# Shaping an antibody against Cupin

The target is Cupin from Actinomycetes: MTDIDVIAREHLSAAGSATHGRSAAMVAQDGPLRQTVLALRAGSVLGEHNAPLAASIYVLEGSVTVVSASGRLVVNENQLEIIPQERHSVEANEDSVFLLTAVTETHLDSGSSKA

The starting antibody Fv, numbered sequentially along each chain: VH: EVQLVESGGGLVQPGRSLRLSCTASGFTLSDFDMDWVRQAPGKGLEWVAEISRKALGGHTEYAESVKGRFTISRDDSKSIVYLQMNSLRTEDTALYYCTRPLGYSGSNKGKPVKEVWGKGTTVTVSS VL: DIQMTQSPSSVSASVGDRVTITCRASQSVFNNLNWYQQKPGKAPKLLIYKASTLESGVPSRFSGSGSGTDFTLTISSLQPEDFASYFCQQLLRTPWTFGGGTKVEME

Modelled complex:
Amino acid sequence: MTDIDVIAREHLSAAGSATHGRSAAMVAQDGPLRQTVLALRAGSVLGEHNAPLAASIYVLEGSVTVVSASGRLVVNENQLEIIPQERHSVEANEDSVFLLTAVTETHLDSGSSKA
Amino acid sequence: EVQLVESGGGLVQPGRSLRLSCTASGFTLSDFDMDWVRQAPGKGLEWVAEISRKALGGHTEYAESVKGRFTISRDDSKSIVYLQMNSLRTEDTALYYCTRPLGYSGSNKGKPVKEVWGKGTTVTVSS
Amino acid sequence: DIQMTQSPSSVSASVGDRVTITCRASQSVFNNLNWYQQKPGKAPKLLIYKASTLESGVPSRFSGSGSGTDFTLTISSLQPEDFASYFCQQLLRTPWTFGGGTKVEME
């Protein structure tokens, strides 16, 4: 059990001193569900990634731009957006911390193999 | 002393081509996204194109009015952004500005980045 | 694409007047809205970003308000140097569209 405000503040401070201007911690994991708090110093970039099965970005503080082949989308403080299923990157428009929620591939083995 | 200087404008006939250049100084071009914005005589502003910085893959976006005819590109080693304009039409007549947009920078590392505009270069498409 | 409709297209005003310019987006842009001033023969100058934040060096007589689809630029007491054209621009998603502009001219 963790206070997200505490984690966000700690990781914002850590990103400010980090070599690449970012700091992250996984704050929840339940099977395919993954939630990570990421902090980026202004102008820092979370490099291009493949999209997970499903994902969202919720900006806790600051402002970021999601960049993909579909274009550029700004997500500001206290806004949530679905990340499309395509390669994307995230750039910090100012010192920012956000919650990434991702669902990795679900697998039927837990339900189908027991019979 | 950040500066953007556009060149390559002129008078051309419809259907012809022209290439605009934007020379950047006072900053490392490869760290920034760059845009073209145009303004027809006595009219408003129209965003034309953007090219993302190298770290973001140099992706390009275009206004629908120019898509398929215009190509934005960059040569970071020369600190130049280009706008190749093909199949020009009379409605492309405008003053073309090169811009470095507000708040987007690969090199800012916690420091503010101001929006920068050039003085523009005039393109006139007339028969 | 997000369409930006700006009104009025022009306004005649005197020094000291309160001038209000509006901008309407075809869909919500939240607070992702810039205001620019442009004088003849000059490049646009950023006045306000994020709908209501004054850029450094911009006089306090300028203010921005609104969110979502409806935005307002207000000049509380018009000065001689404020006769110019004003543009809004949405910055939520590409294409980064502008409003059609408002010319503020001397009555």

Every structure and binding outcome here is computed; none is measured.

## The light-chain loops

Is predicted binding worse or better with aspartate in place of light-chain Asn32, in CDR-L1?

Result: Worse. The change adds a negative charge, but neither version docks reliably, so contacts cannot explain the loss. The starting design remains the incumbent, the best so far, on which each trial builds.

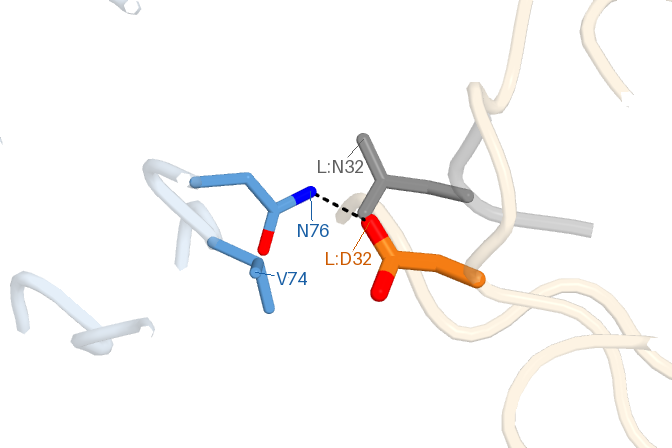
Aspartate (orange) in place of light-chain Asn32 (gray), with target Val74 and Asn76 (blue). Throughout, dashed lines are the polar contacts of just the one model drawn; a bond that most other predictions lack is treated as absent in the text.

Does the design lose or gain affinity with serine in place of light-chain Asn32 and glutamate in place of light-chain Thr94, in CDR-L3?

Result: It loses predicted affinity. One side chain shrinks and the other becomes acidic; their effects cannot be separated, and the pose stays uncertain.

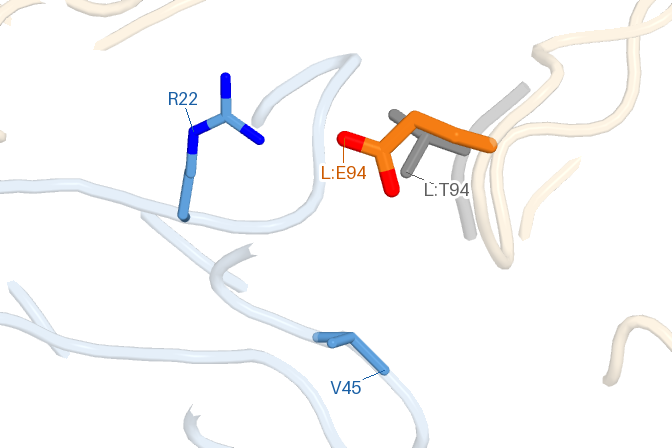
Glutamate in place of light-chain Thr94, with target Arg22 and Val45, the old binder overlaid on the new pose.

Should we worry about asparagine in place of light-chain Phe30 and tyrosine in place of light-chain Lys50?

Result: Yes, binding is predicted to worsen. CDR-L1 gives up an aromatic ring and CDR-L2 a positive charge, with no dependable pose to show which matters.

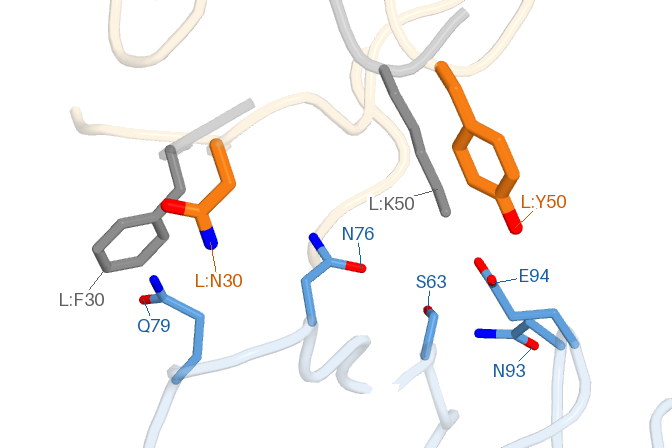
Light-chain Asn30 and Tyr50 replacing phenylalanine and lysine, with target Asn76, Gln79 and Glu94.

## Loops across both chains

Tighter or looser binding with histidine in place of heavy-chain Tyr104, in CDR-H3, and glycine in place of light-chain Arg93?

Result: Looser, by prediction. The ring shrinks and CDR-L3 loses a charged side chain, but the docking is too uncertain to interpret.

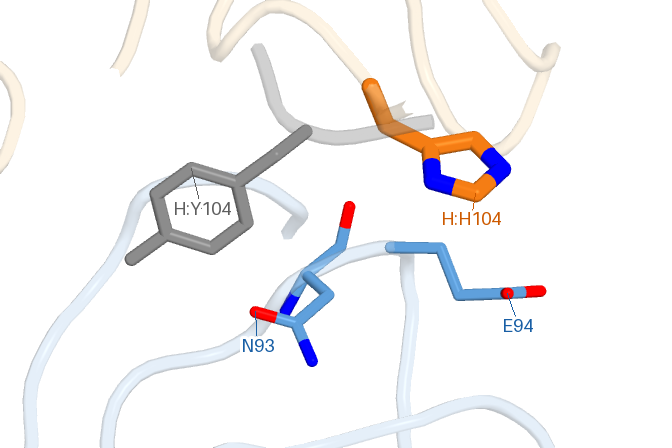
Histidine in place of heavy-chain Tyr104, overlaid, with target Asn93 and Glu94.

Is modelled binding worse or better with tyrosine in place of light-chain Asn32?

Result: Worse. Like aspartate, the large aromatic ring falls short of asparagine and leaves the pose unresolved.

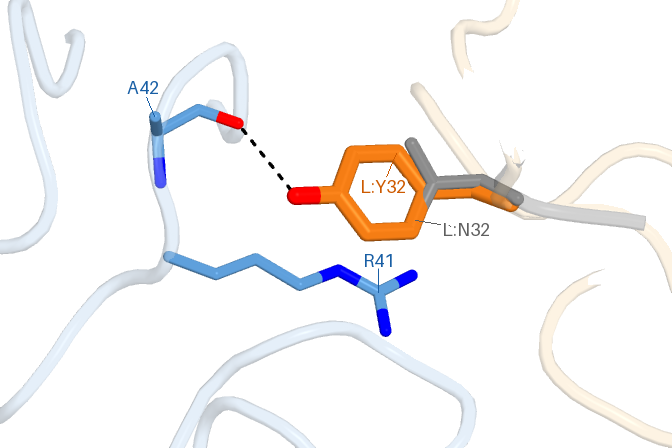
Tyrosine in place of light-chain Asn32, overlaid, with target Arg41 and Ala42.

Does affinity fall or rise with tryptophan in place of heavy-chain Arg53, in CDR-H2?

Result: Computed affinity falls. A flexible cation becomes a bulky ring, with no trustworthy contacts to explain the decline.

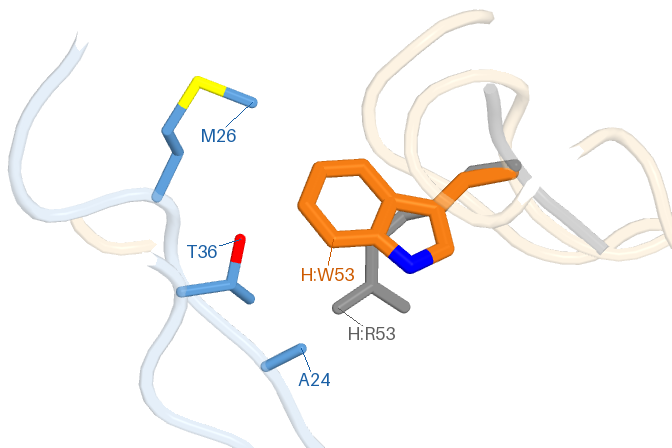
Tryptophan in place of heavy-chain Arg53, overlaid, with target Ala24, Met26 and Thr36.

Is there cause for concern with glutamine in place of heavy-chain Tyr104 and phenylalanine in place of light-chain Arg93?

Result: Yes, weaker binding is expected. One loop loses an aromatic ring and the other gains one, and the antibody's placement remains doubtful.

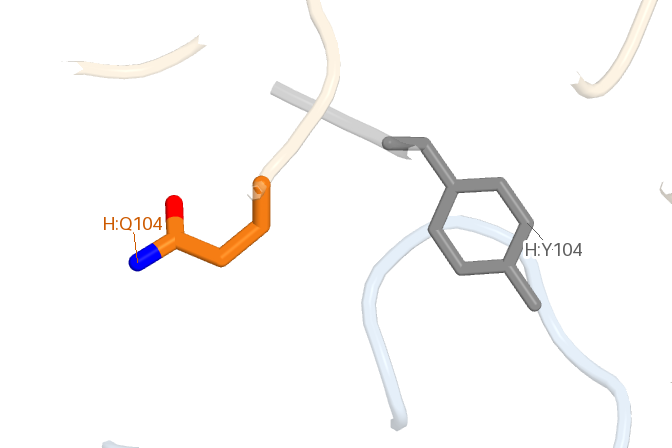
Glutamine in place of heavy-chain Tyr104, overlaid, with no target residue near enough to draw.

Tighter or looser with glutamine in place of heavy-chain Asp33, in CDR-H1?

Result: Looser, in the prediction. Removing this negative charge yields no clear pose, and the starting design is still the incumbent.

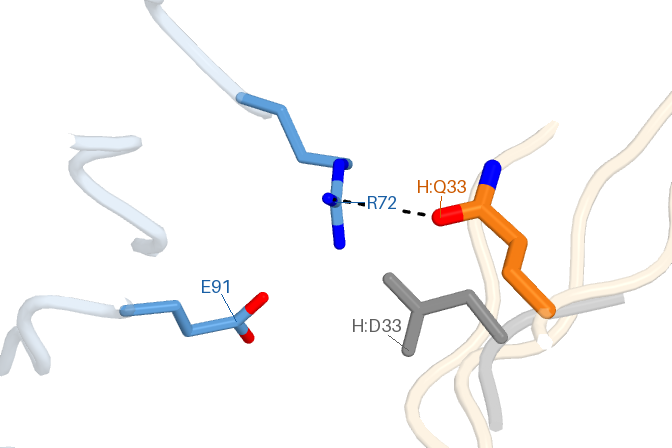
Glutamine in place of heavy-chain Asp33, with target Arg72 and Glu91.

## The CDR-H3 loop

Is predicted binding worse or better with glycine in place of heavy-chain Asn108?

Result: Better. A well-defined pose emerges, with the glycine backbone hydrogen-bonding to target Arg41. Glycine allows backbone shapes that other residues resist, which may help the loop meet that arginine. This design becomes the incumbent.

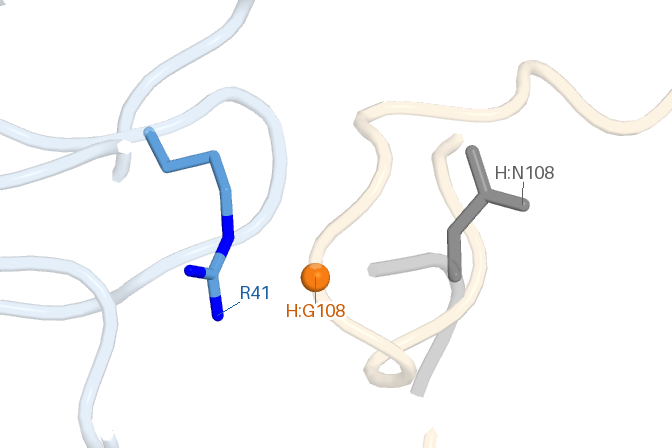
Glycine in place of heavy-chain Asn108, overlaid, with target Arg41.

Does the incumbent lose or gain affinity with phenylalanine in place of heavy-chain Tyr104?

Result: It loses predicted affinity. Tyrosine rests against target Ala42 and Gly43 and hydrogen-bonds to the backbone of target Asn93. Without the hydroxyl the pose becomes uncertain again, suggesting that a purely nonpolar ring suits this spot poorly.

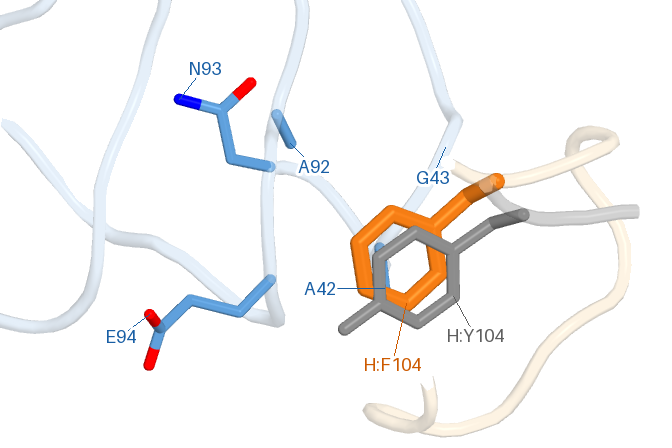
Phenylalanine in place of heavy-chain Tyr104, with target Ala42, Gly43 and Asn93.

Should we worry about serine in place of heavy-chain Tyr104 and proline in place of heavy-chain Ser105?

Result: No, binding is predicted to improve. Serine at 104 keeps the contact with target Ala42 but loses the bond to target Asn93. Proline grazes target Ala42 and Gly43, where its predecessor has no lasting contact.

Elsewhere, heavy-chain Ser52 gains a hydrogen bond to target Arg72, and heavy-chain Arg53 bonds to the target's Gly43 backbone and leans on its Glu91. Heavy-chain Leu56 leaves target Val67, and heavy-chain His59 leaves target Glu48 and Ala69. A slimmer, stiffer CDR-H3 may let CDR-H2 reseat, though neither change can be credited alone. Both carry forward.

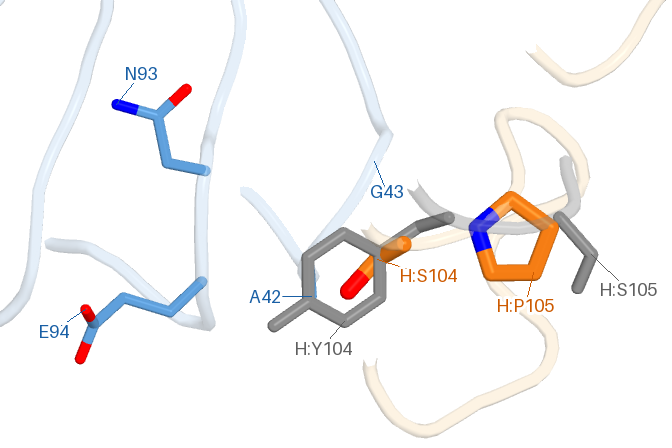
Heavy-chain Ser104 and Pro105 replacing tyrosine and serine, with target Ala42, Gly43 and Asn93.

## CDR-H2 and its neighbours

Tighter or looser with glycine in place of heavy-chain Leu56?

Result: Tighter, by prediction. Leucine presses against target Val45 and Glu91, whereas glycine only brushes that valine. Lost contact does not explain a gain; backbone freedom or relief of crowding might. The glycine is kept.

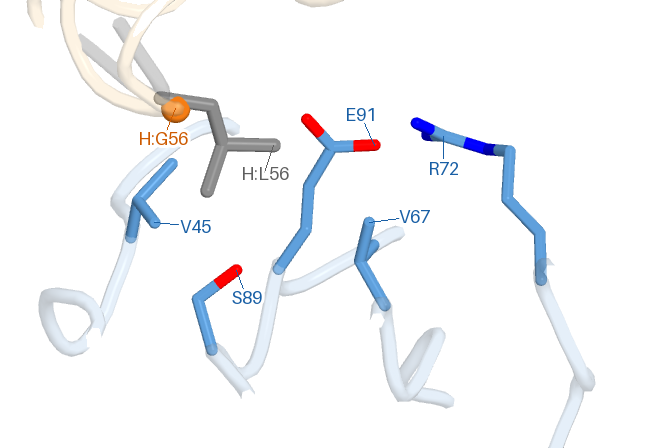
Glycine in place of heavy-chain Leu56, with target Val45 and Glu91.

Is modelled binding worse or better with valine in place of heavy-chain Gly56 and threonine in place of heavy-chain Gly106?

Result: Far worse. Valine sits more fully against target Val45, and its backbone hydrogen-bonds to target Ser89. Threonine skims target Gly43 but loses glycine's faint contact with target Ser44. Heavy-chain His59 bonds to target Glu48 and light-chain Phe30 meets target Gln79, yet heavy-chain Ser52, Ala55 and Gly108 lose their respective links to target Arg72, Val45 and Arg41. Branched side chains may distort either loop or both.

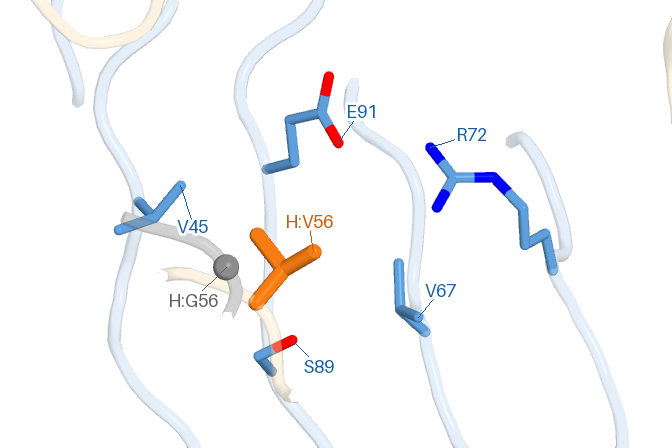
Valine in place of heavy-chain Gly56, with target Val45 and Ser89.

Does affinity fall or rise with leucine in place of heavy-chain Pro112, in CDR-H3, and glutamine in place of light-chain Leu92, in CDR-L3?

Result: Computed affinity rises. Neither residue at heavy-chain 112 touches the target steadily. Glutamine gives up leucine's packing against target Leu73, keeps the backbone pairing with target Val74, and adds hydrogen bonds to that valine's backbone and target Asn76. Heavy-chain His59 also engages target Glu48, and light-chain Phe30 settles against target Asn76. An amide plausibly suits this strand's polar groups, though the heavy-chain change may contribute indirectly. Both join the incumbent.

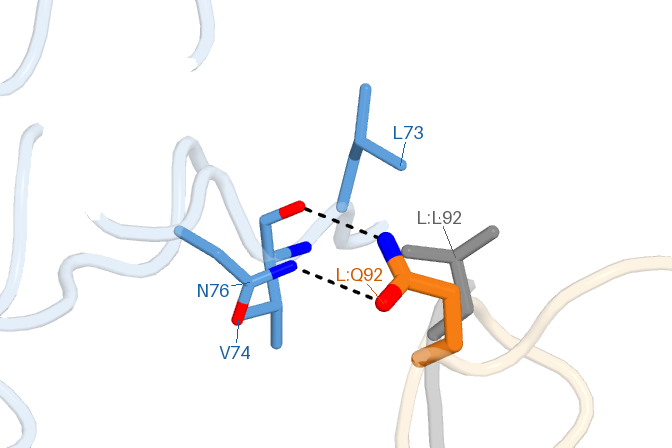
Glutamine in place of light-chain Leu92, with target Leu73, Val74 and Asn76.

Is there cause for concern with threonine in place of heavy-chain Ser52 and valine in place of heavy-chain Ala55?

Result: No, predicted binding is about the same. Serine's hydrogen bonds to target Arg72 and Glu91 give way to glancing contact with target Val67 and Arg72, so those bonds may be dispensable. Valine lies against target Val45, as alanine does. The incumbent stays.

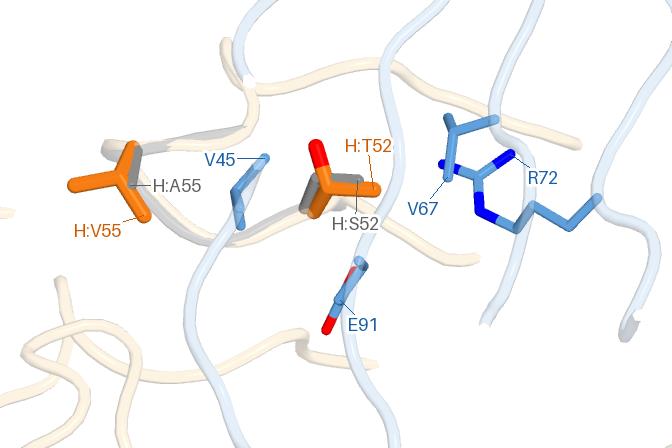
Heavy-chain Thr52 and Val55 replacing serine and alanine, with target Val45, Val67, Arg72 and Glu91.

Tighter or looser with aspartate in place of heavy-chain Glu50 and tryptophan in place of heavy-chain Ser52?

Result: Much looser, in the prediction. Aspartate preserves the packing and salt bridge with target Arg72. Tryptophan drops serine's bond to that arginine, keeps one to target Glu91, and spreads over target Val67, Ser89 and Glu91. Meanwhile heavy-chain Arg53 and Ala55 come off target Val45, and heavy-chain Gly108 loses its bond to target Arg41. The bulky ring, the shorter acid or both may shift the antibody.

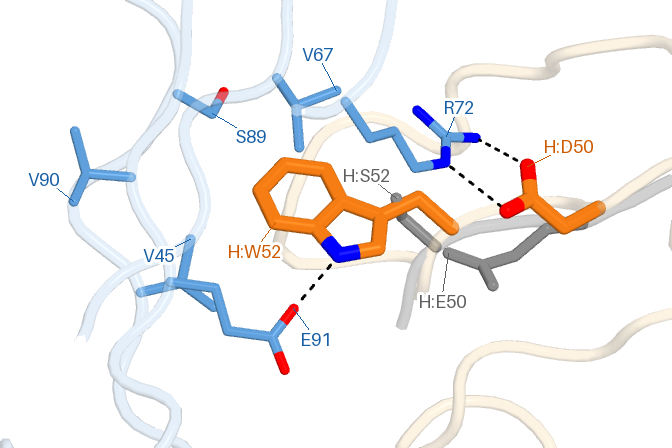
Heavy-chain Asp50 and Trp52 replacing glutamate and serine, with target Val67, Arg72, Ser89 and Glu91.

Is predicted binding worse or better with proline in place of heavy-chain Gly106?

Result: Worse. Glycine lightly touches target Gly43 and Ser44, while proline grazes target Arg41 and Gly43. Heavy-chain Arg53 loses target Val45 and heavy-chain His59 loses target Glu48, suggesting that constraining CDR-H3 here disturbs CDR-H2. The glycine stays.

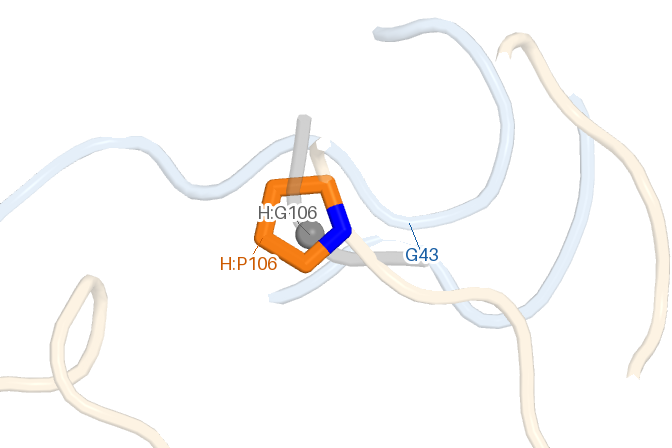
Proline in place of heavy-chain Gly106, with target Gly43.

## The whole interface

The best design overall carries heavy-chain Gly56, Ser104, Pro105, Gly108 and Leu112 with light-chain Gln92. It is predicted to bind far better than the start, through a confidently modelled interface.

Its sequence: VH: EVQLVESGGGLVQPGRSLRLSCTASGFTLSDFDMDWVRQAPGKGLEWVAEISRKAGGGHTEYAESVKGRFTISRDDSKSIVYLQMNSLRTEDTALYYCTRPLGSPGSGKGKLVKEVWGKGTTVTVSS VL: DIQMTQSPSSVSASVGDRVTITCRASQSVFNNLNWYQQKPGKAPKLLIYKASTLESGVPSRFSGSGSGTDFTLTISSLQPEDFASYFCQQLQRTPWTFGGGTKVEME

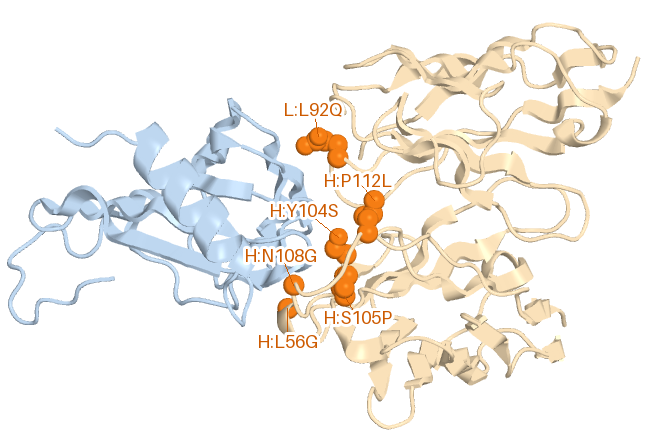
The final complex, target pale blue and binder pale orange, with side chains that differ from the start as orange spheres.

The predictions favor a binder that surrounds target Arg72, offering an acid at heavy-chain 50 for a salt bridge, a small hydroxyl side chain at heavy-chain 52 and an aromatic ring at light-chain 96. Light-chain Thr94 and Gln92 pair backbones with target Arg72 and Val74, while the amides of light-chain Asn32 and Gln92 hydrogen-bond to target Asn76. Farther out, light-chain Lys50 forms a salt bridge with target Glu94, heavy-chain His59 bonds to target Glu48, and heavy-chain Arg53 and Ala55 cover target Val45.

They also favor compact heavy-chain loops: glycine at 56, 106 and 108, the last offering its backbone to target Arg41, and the serine–proline pair at 104 and 105 beside target Ala42. They argue against replacing those glycines, placing phenylalanine at heavy-chain 104, or combining a large ring at heavy-chain 52 with a shorter acid at 50. Heavy-chain Asp33 lies near the like-charged target Glu91, yet glutamine there lowers predicted binding in the starting design. Above all, the predictions discourage bulk that adds local contacts while sacrificing those with target Arg41 and Val45.